Engineer: A phenylalanine set among three histidines marks the site on our target, a HepT-like domain-containing protein from Cyanobacteriota.

The target sequence is MDSADLALLKADVNAQRTTIDRIFEMLESRALDLSDQSSAEKLESLAYQLHNLYGAVEDLFKVIATYFESNISDSAQWHSRLLQRMTQAVEGVRPAVISQDSYLRLNSLRAFRHFFHHAYGVEIDYAQLTSNLEQARSLKARLDSDLNTFLRALEDD

The starting design, an 88-residue minibinder, is MSEEQRAFLEELRPIYKPLWARFYALFEAVLALLRIKDALGGRASEAFEEFLASLVREANEVEEEAEKIEALVEEQGLTEEEKKEFYQ

This is the structural model for those sequences.
Amino acid sequence: MDSADLALLKADVNAQRTTIDRIFEMLESRALDLSDQSSAEKLESLAYQLHNLYGAVEDLFKVIATYFESNISDSAQWHSRLLQRMTQAVEGVRPAVISQDSYLRLNSLRAFRHFFHHAYGVEIDYAQLTSNLEQARSLKARLDSDLNTFLRALEDD
Amino acid sequence: MSEEQRAFLEELRPIYKPLWARFYALFEAVLALLRIKDALGGRASEAFEEFLASLVREANEVEEEAEKIEALVEEQGLTEEEKKEFYQ
């Protein structure tokens, strides 16, 4: 990757990170005073923001894949493989983008979204929502550290 | 809907919901193990990590099976009412 392509990649990645940071801020704002007494509408609003968080991170990975991979697929299998591929260094192409810890957190957020896509009329489980909110919170610093390591590794190569 | 479509969907329907029930059970186990992993602060054994990875892999496989059935249902060109009946 030449220096112009690297500069463009960094700009695109950092733009997506700004979007992701904004979603983290909205998530914390919406989570204020969350309790087991919270309305169904509040729980649904938070679940939607967790869905948006995962989607924004997936978009970041698609940006990275565009710079390093020639084929992009929208199949469910491609989406699962995309997340897993980001944990793997591709020899002679790119370093790993994320750690296993970020992967586990992101995979749980990906799995959580299925409650809304595959079950008609299912109410949001407060315990599952709060557990996934905790995973999102623990993800933030891990993801930032992983992305900084990834970009730094590209500079050394 | 044709008689052939109805018979096909009736074969799929009893398989479909148990897949999502299994997925949700595996997902709950994964979330519990992630909380335990966080509490361990980096001291999780190799056996613990392997077990967590195996549950994640199994959950992903069950998800793929459920999504294959969804794709087959989508191929039938059903009305929204017919889809609601299948997924109920």

Analyst: That residue is the target's Phe115, on a mostly helical surface facing the three-helix binder. Every structure and binding effect here is a computed prediction, not a laboratory measurement.

Engineer: With the start as our reference, what do F27H, D38V and L52F do together?

Analyst: Binder Phe27 rests against the target's Ser108 and Ala111, Asp38 forms salt bridges with Arg105 and Arg142, and Leu52 grazes Leu104. Computed binding goes down sharply. The model cannot place this mutant reliably, so its contacts are unknown. Losing the salt bridges may matter, but no substitution is isolated.

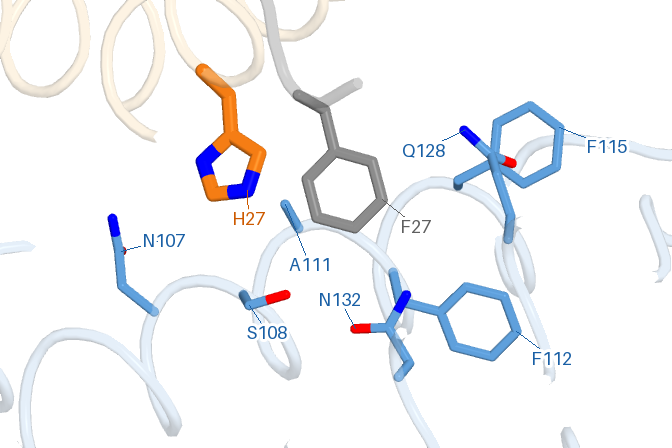
F27H near target Ser108 and Ala111, with the old side chain gray, the new one orange and target residues blue. In every panel, a dashed line is a polar contact in that particular model; the text counts only contacts that most of the models share.

Engineer: What about W20R, F27R and L31V?

Analyst: In the binder's first helix, Trp20 lies against target His114 and His118, Phe27 covers Ser108 and Ala111, and Leu31 skims Ser108, Ser131, Asn132 and Gln135. This is a predicted loss. Arg20 keeps only His114, Arg27 retains the old neighbors, and Val31 meets Gln135. Arg27 may be partly buried without an acidic partner, though any of the three could be responsible.

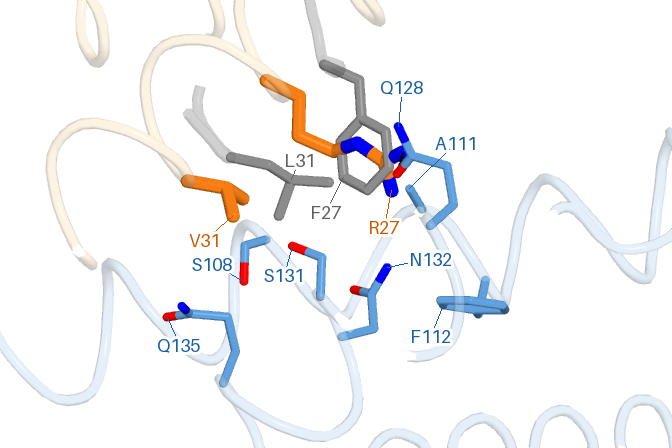
F27R and L31V beside target Ser108, Ala111 and Gln135.

Engineer: And Y24N, L52D and E63V?

Analyst: Binder Tyr24 leans on target Phe115, and Leu52 grazes Leu104. Glu63, in the second helix, pairs with Arg110 and hydrogen-bonds to His114. The mutant is far less likely to bind, by the model, and no dependable arrangement emerges. Removing an aromatic contact and a salt bridge together could be the cause.

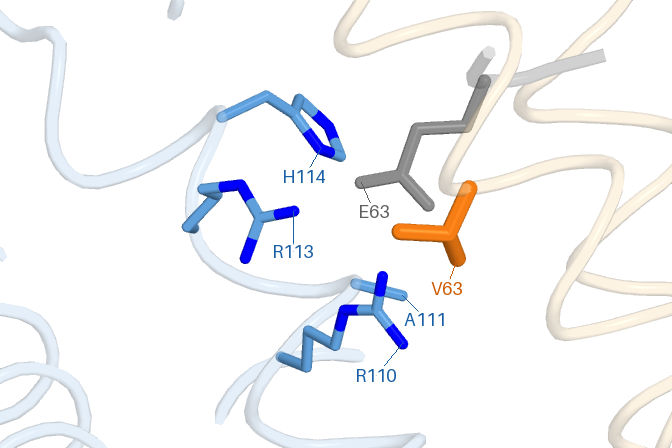
E63V near target Arg110 and His114.

Engineer: What does L31I do alone?

Analyst: Binder Leu31 sits loosely among the target's Ser108, Ser131, Asn132 and Gln135. Computed binding goes down. Isoleucine touches the same residues just as lightly, so the contacts do not explain the loss.

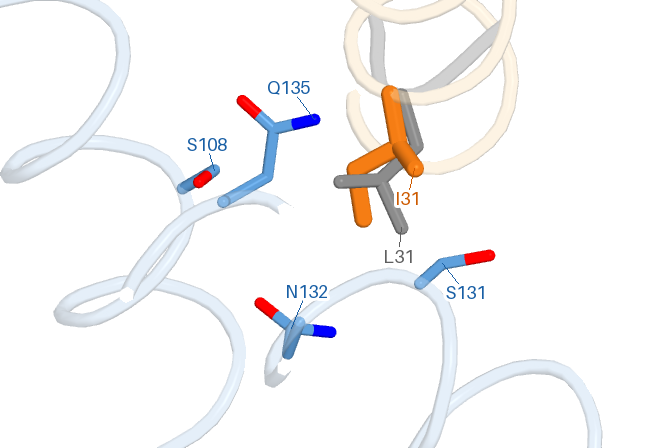
L31I among target Ser108, Ser131, Asn132 and Gln135.

Engineer: How about Y24F?

Analyst: This removes the hydroxyl from binder Tyr24, whose ring meets target Phe115. The result is a predicted gain, and the mutant becomes the reference. Phe24 touches His114 and His118 as well as Phe115, although binder Tyr87 loses target Tyr120. Without a hydroxyl needing water or a partner, the ring probably settles more easily into this aromatic cluster.

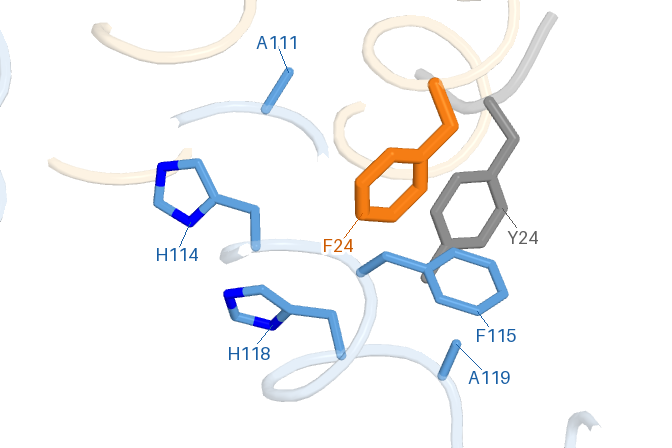
Y24F beside target His114, Phe115 and His118.

Engineer: What happens with A59S?

Analyst: Ala59, in the binder's second helix, has no lasting contact with the target. Computed binding is essentially unchanged, so the reference keeps alanine. Serine finds no partner either, which probably explains the indifference.

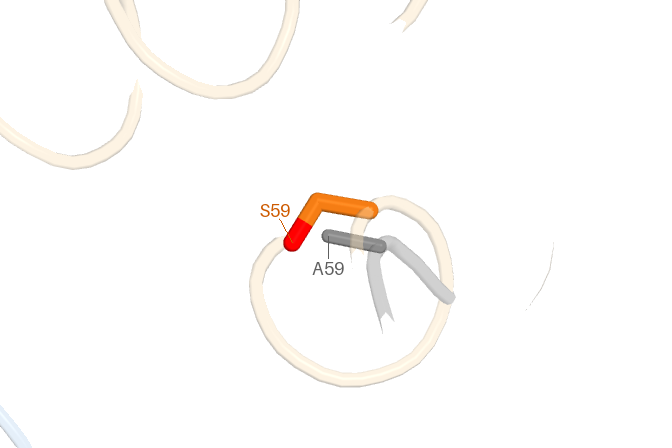
A59S, with no target residue close enough to be drawn.

Engineer: And L31N?

Analyst: Binder Leu31 still only brushes that polar patch of target serines and amides. Computed binding goes up, and Asn31 joins the reference. It hydrogen-bonds to target Ser108 and Ser131, while binder Asp38 gains a bond to Ser138. An amide can satisfy hydroxyls that a hydrocarbon merely covers, a likely reason for the gain.

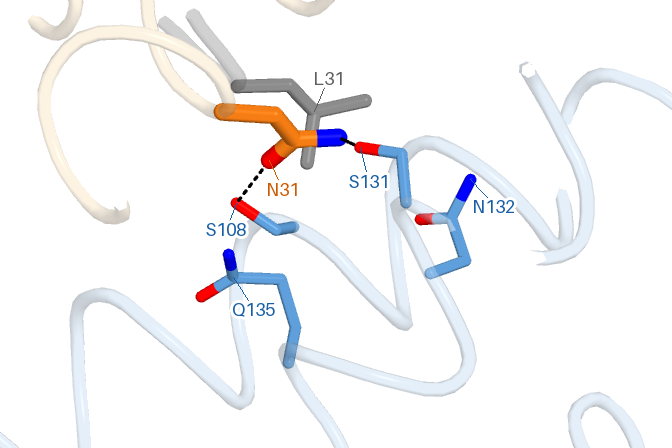
L31N facing target Ser108, Ser131, Asn132 and Gln135.

Engineer: What does E63M do?

Analyst: Binder Glu63 has its salt bridge to target Arg110 and its hydrogen bond to His114. The model makes this mutant less likely to bind. Methionine lies along Arg110, Ala111 and His114, but in this background its nonpolar contacts apparently fail to repay the lost polar ones.

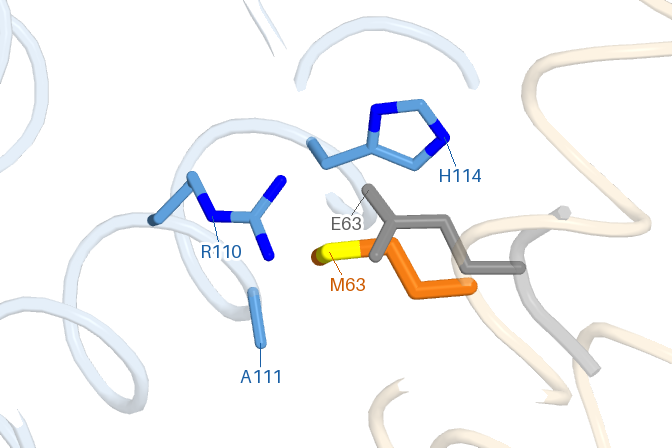
E63M next to target Arg110, Ala111 and His114.

Engineer: What of F23H, N60I and E63Y?

Analyst: Binder Phe23 touches target Ala111 and His114, Asn60 hydrogen-bonds to Tyr103, and Glu63 holds Arg110 and His114. The predicted loss is large. His23 retains only Ala111, Ile60 hardly reaches Tyr103, Asn107 and Arg110, and Tyr63 rests on Ala111 and His114. The second helix gives up polar bonds at both positions, plausibly part of the cost.

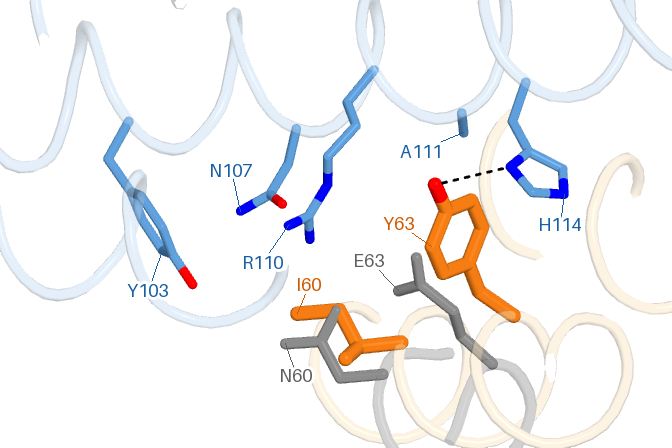
E63Y and N60I near target Tyr103, Asn107, Arg110 and His114.

Engineer: Suppose F23L, F27E and E63M come together.

Analyst: Binder Phe23 meets target Ala111 and His114, Phe27 covers Asn107, Ser108 and Ala111, and Glu63 again holds Arg110 and His114. Computed binding goes up, and all three enter the reference. Leu23 touches His114 and Phe115. Glu27 lies against Ala111 and Phe115 while hydrogen-bonding to Gln128 and Asn132, whose amides suit a carboxylate. Met63 makes the same contacts as when it lost alone, so the other substitutions presumably outweigh its cost or change its surroundings.

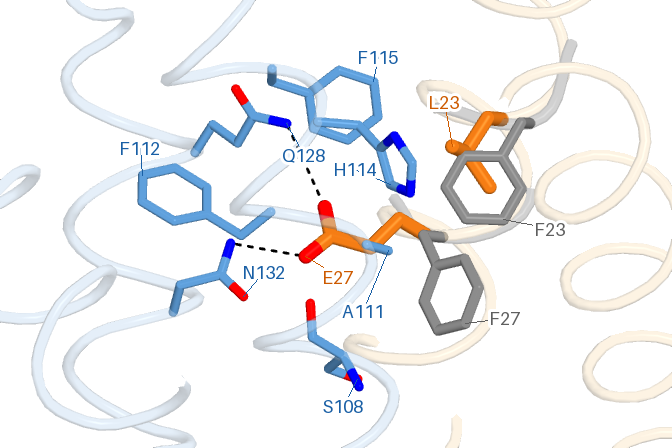
F27E and F23L near target Ala111, His114, Phe115, Gln128 and Asn132.

Engineer: What about W20V, M63N and Q88L?

Analyst: Binder Trp20 now rests on target Phe115, Met63 spans Arg110, Ala111 and His114, and the terminal Gln88 grazes Tyr120. Here the prediction is a loss. Val20 touches His114, Asn63 hydrogen-bonds to it, and Leu88 finds Val122. Binder positions 20, 23 and 27 all let go of Phe115, and Glu27 loses its bond to Gln128, suggesting a looser fit around that ring.

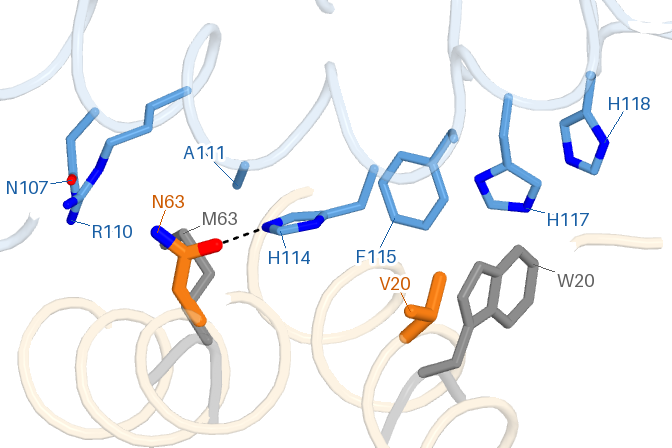
M63N and W20V near target Arg110, His114 and Phe115.

Engineer: Does K84R change anything?

Analyst: Lys84, in the binder's third helix, makes no steady target contact. Computed binding holds about level, and lysine stays. Arginine reaches target Tyr120, and binder Glu80 hydrogen-bonds to it too, but contacts with this loop at the rim seem to add little.

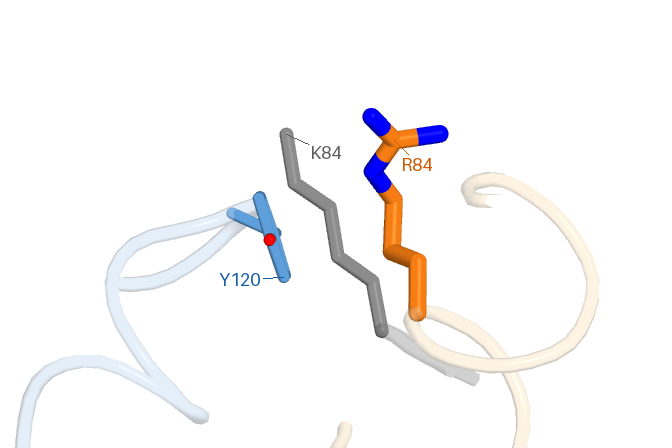
K84R beside target Tyr120.

Engineer: And W20Y, N60Y and E70H?

Analyst: Binder Trp20 touches target Phe115, Asn60 hydrogen-bonds to Tyr103, Asn107 and Arg110, and Glu70 bonds to His114 and His118. Computed binding goes down steeply. Tyr20 keeps Phe115, and His70 bonds to His114 while touching His118. Tyr60 trades its whole network for a bond to the backbone of target Ser80. That makes it my suspect, though it is not tested alone.

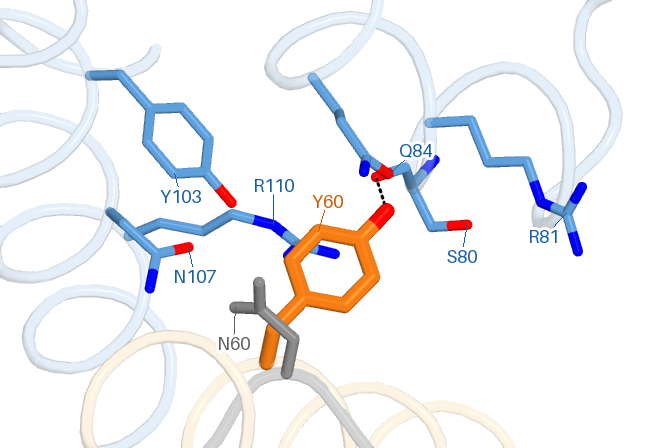
N60Y near target Ser80, Tyr103, Asn107 and Arg110.

Engineer: How do W20R, E67D and K83L fare?

Analyst: Binder Trp20 sits on target Phe115, Glu67 pairs with Arg110 and bonds to His114, and Lys83 has no stable partner. The mutant is more likely to bind, by the model, and becomes the reference. Arg20 stays against Phe115, Asp67 keeps the His114 bond without the salt bridge, and Leu83 remains clear of the target. Binder Glu27 shifts from Phe115 to Phe112. Arginine can lie favorably against an aromatic ring, but W20R also appears in an earlier losing mutant, and these contacts do not clearly explain the gain.

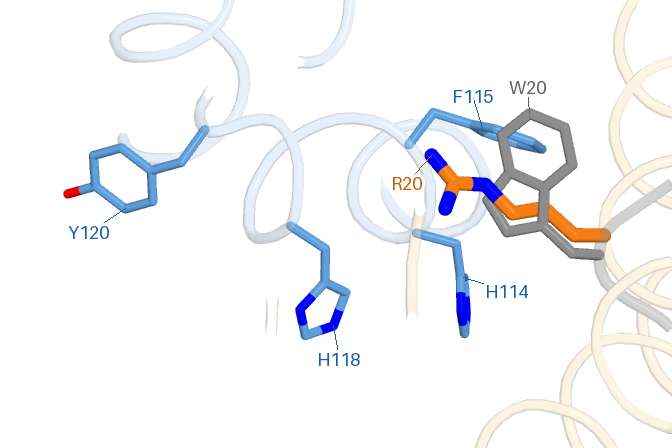
W20R near target His114, Phe115, His118 and Tyr120.

Engineer: What about D67N, Y87R and Q88N?

Analyst: Binder Asp67 hydrogen-bonds to target His114, Tyr87 leans on His118, and Gln88 brushes Val122. They bring a predicted loss, so the reference stands. Asn67 only grazes His114, Arg87 touches His117 and His118, and Asn88 has no consistent contact. The lost hydrogen bond may contribute, as may replacing the tyrosine ring.

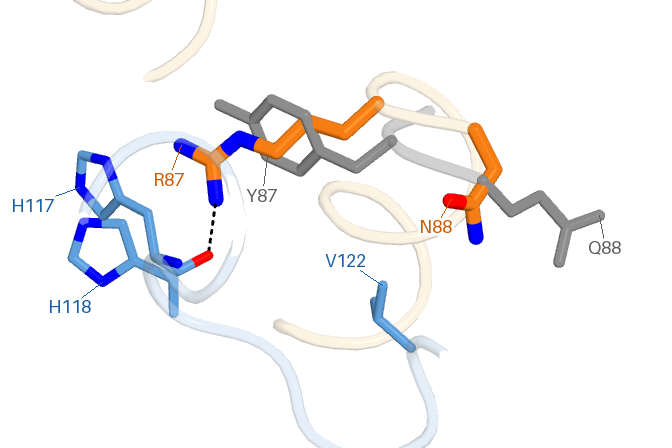
Y87R and Q88N near target His117, His118 and Val122.

Engineer: Which design comes out best overall?

Analyst: The one carrying W20R, F23L, Y24F, F27E, L31N, E63M, E67D and K83L. Its predicted binding is far above the start's, and the model is confident about its interface.

Its sequence is MSEEQRAFLEELRPIYKPLRARLFALEEAVNALLRIKDALGGRASEAFEEFLASLVREANEVMEEADKIEALVEEQGLTEEELKEFYQ

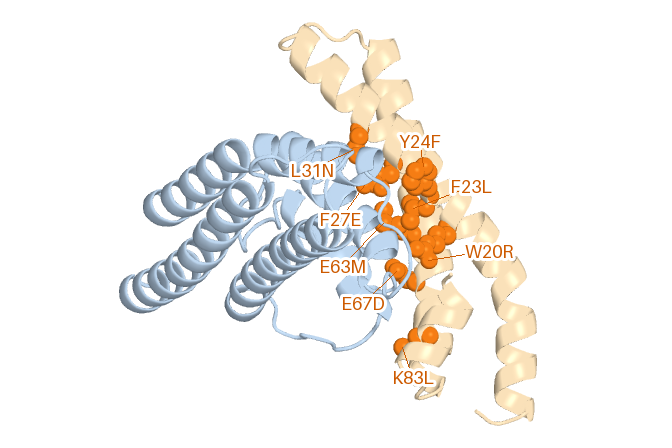
The whole final complex, with the target pale blue, the binder pale orange and side chains that differ from the start as orange spheres.

Engineer: So what does this target want from a binder?

Analyst: The predictions favor close cover of target Phe115 by binder Arg20, Leu23 and Phe24, with phenylalanine preferred to tyrosine at 24. Beside that, they favor hydrogen-bonding side chains: Asn31 for target Ser108 and Ser131, and Glu27 for Gln128 and Asn132. Only the choices at 24 and 31 are supported by single substitutions.

The favored design also keeps binder Asn60 bonded to target Tyr103, Asn107 and Arg110, and acids at 67 and 70 facing His114. Binder Leu34 covers target Leu104, while Lys37 pairs with Asp101 and Asp38 with Arg105 and Arg142.

The predictions argue against aliphatic side chains at 31 and against replacing Glu63 in isolation, since methionine there succeeds only alongside Leu23 and Glu27. Less certainly, they discourage bulkier residues at 60, removing the acid at 38 or 67, and uncovering Phe115. Serine at 59 and arginine at 84 bring no predicted benefit.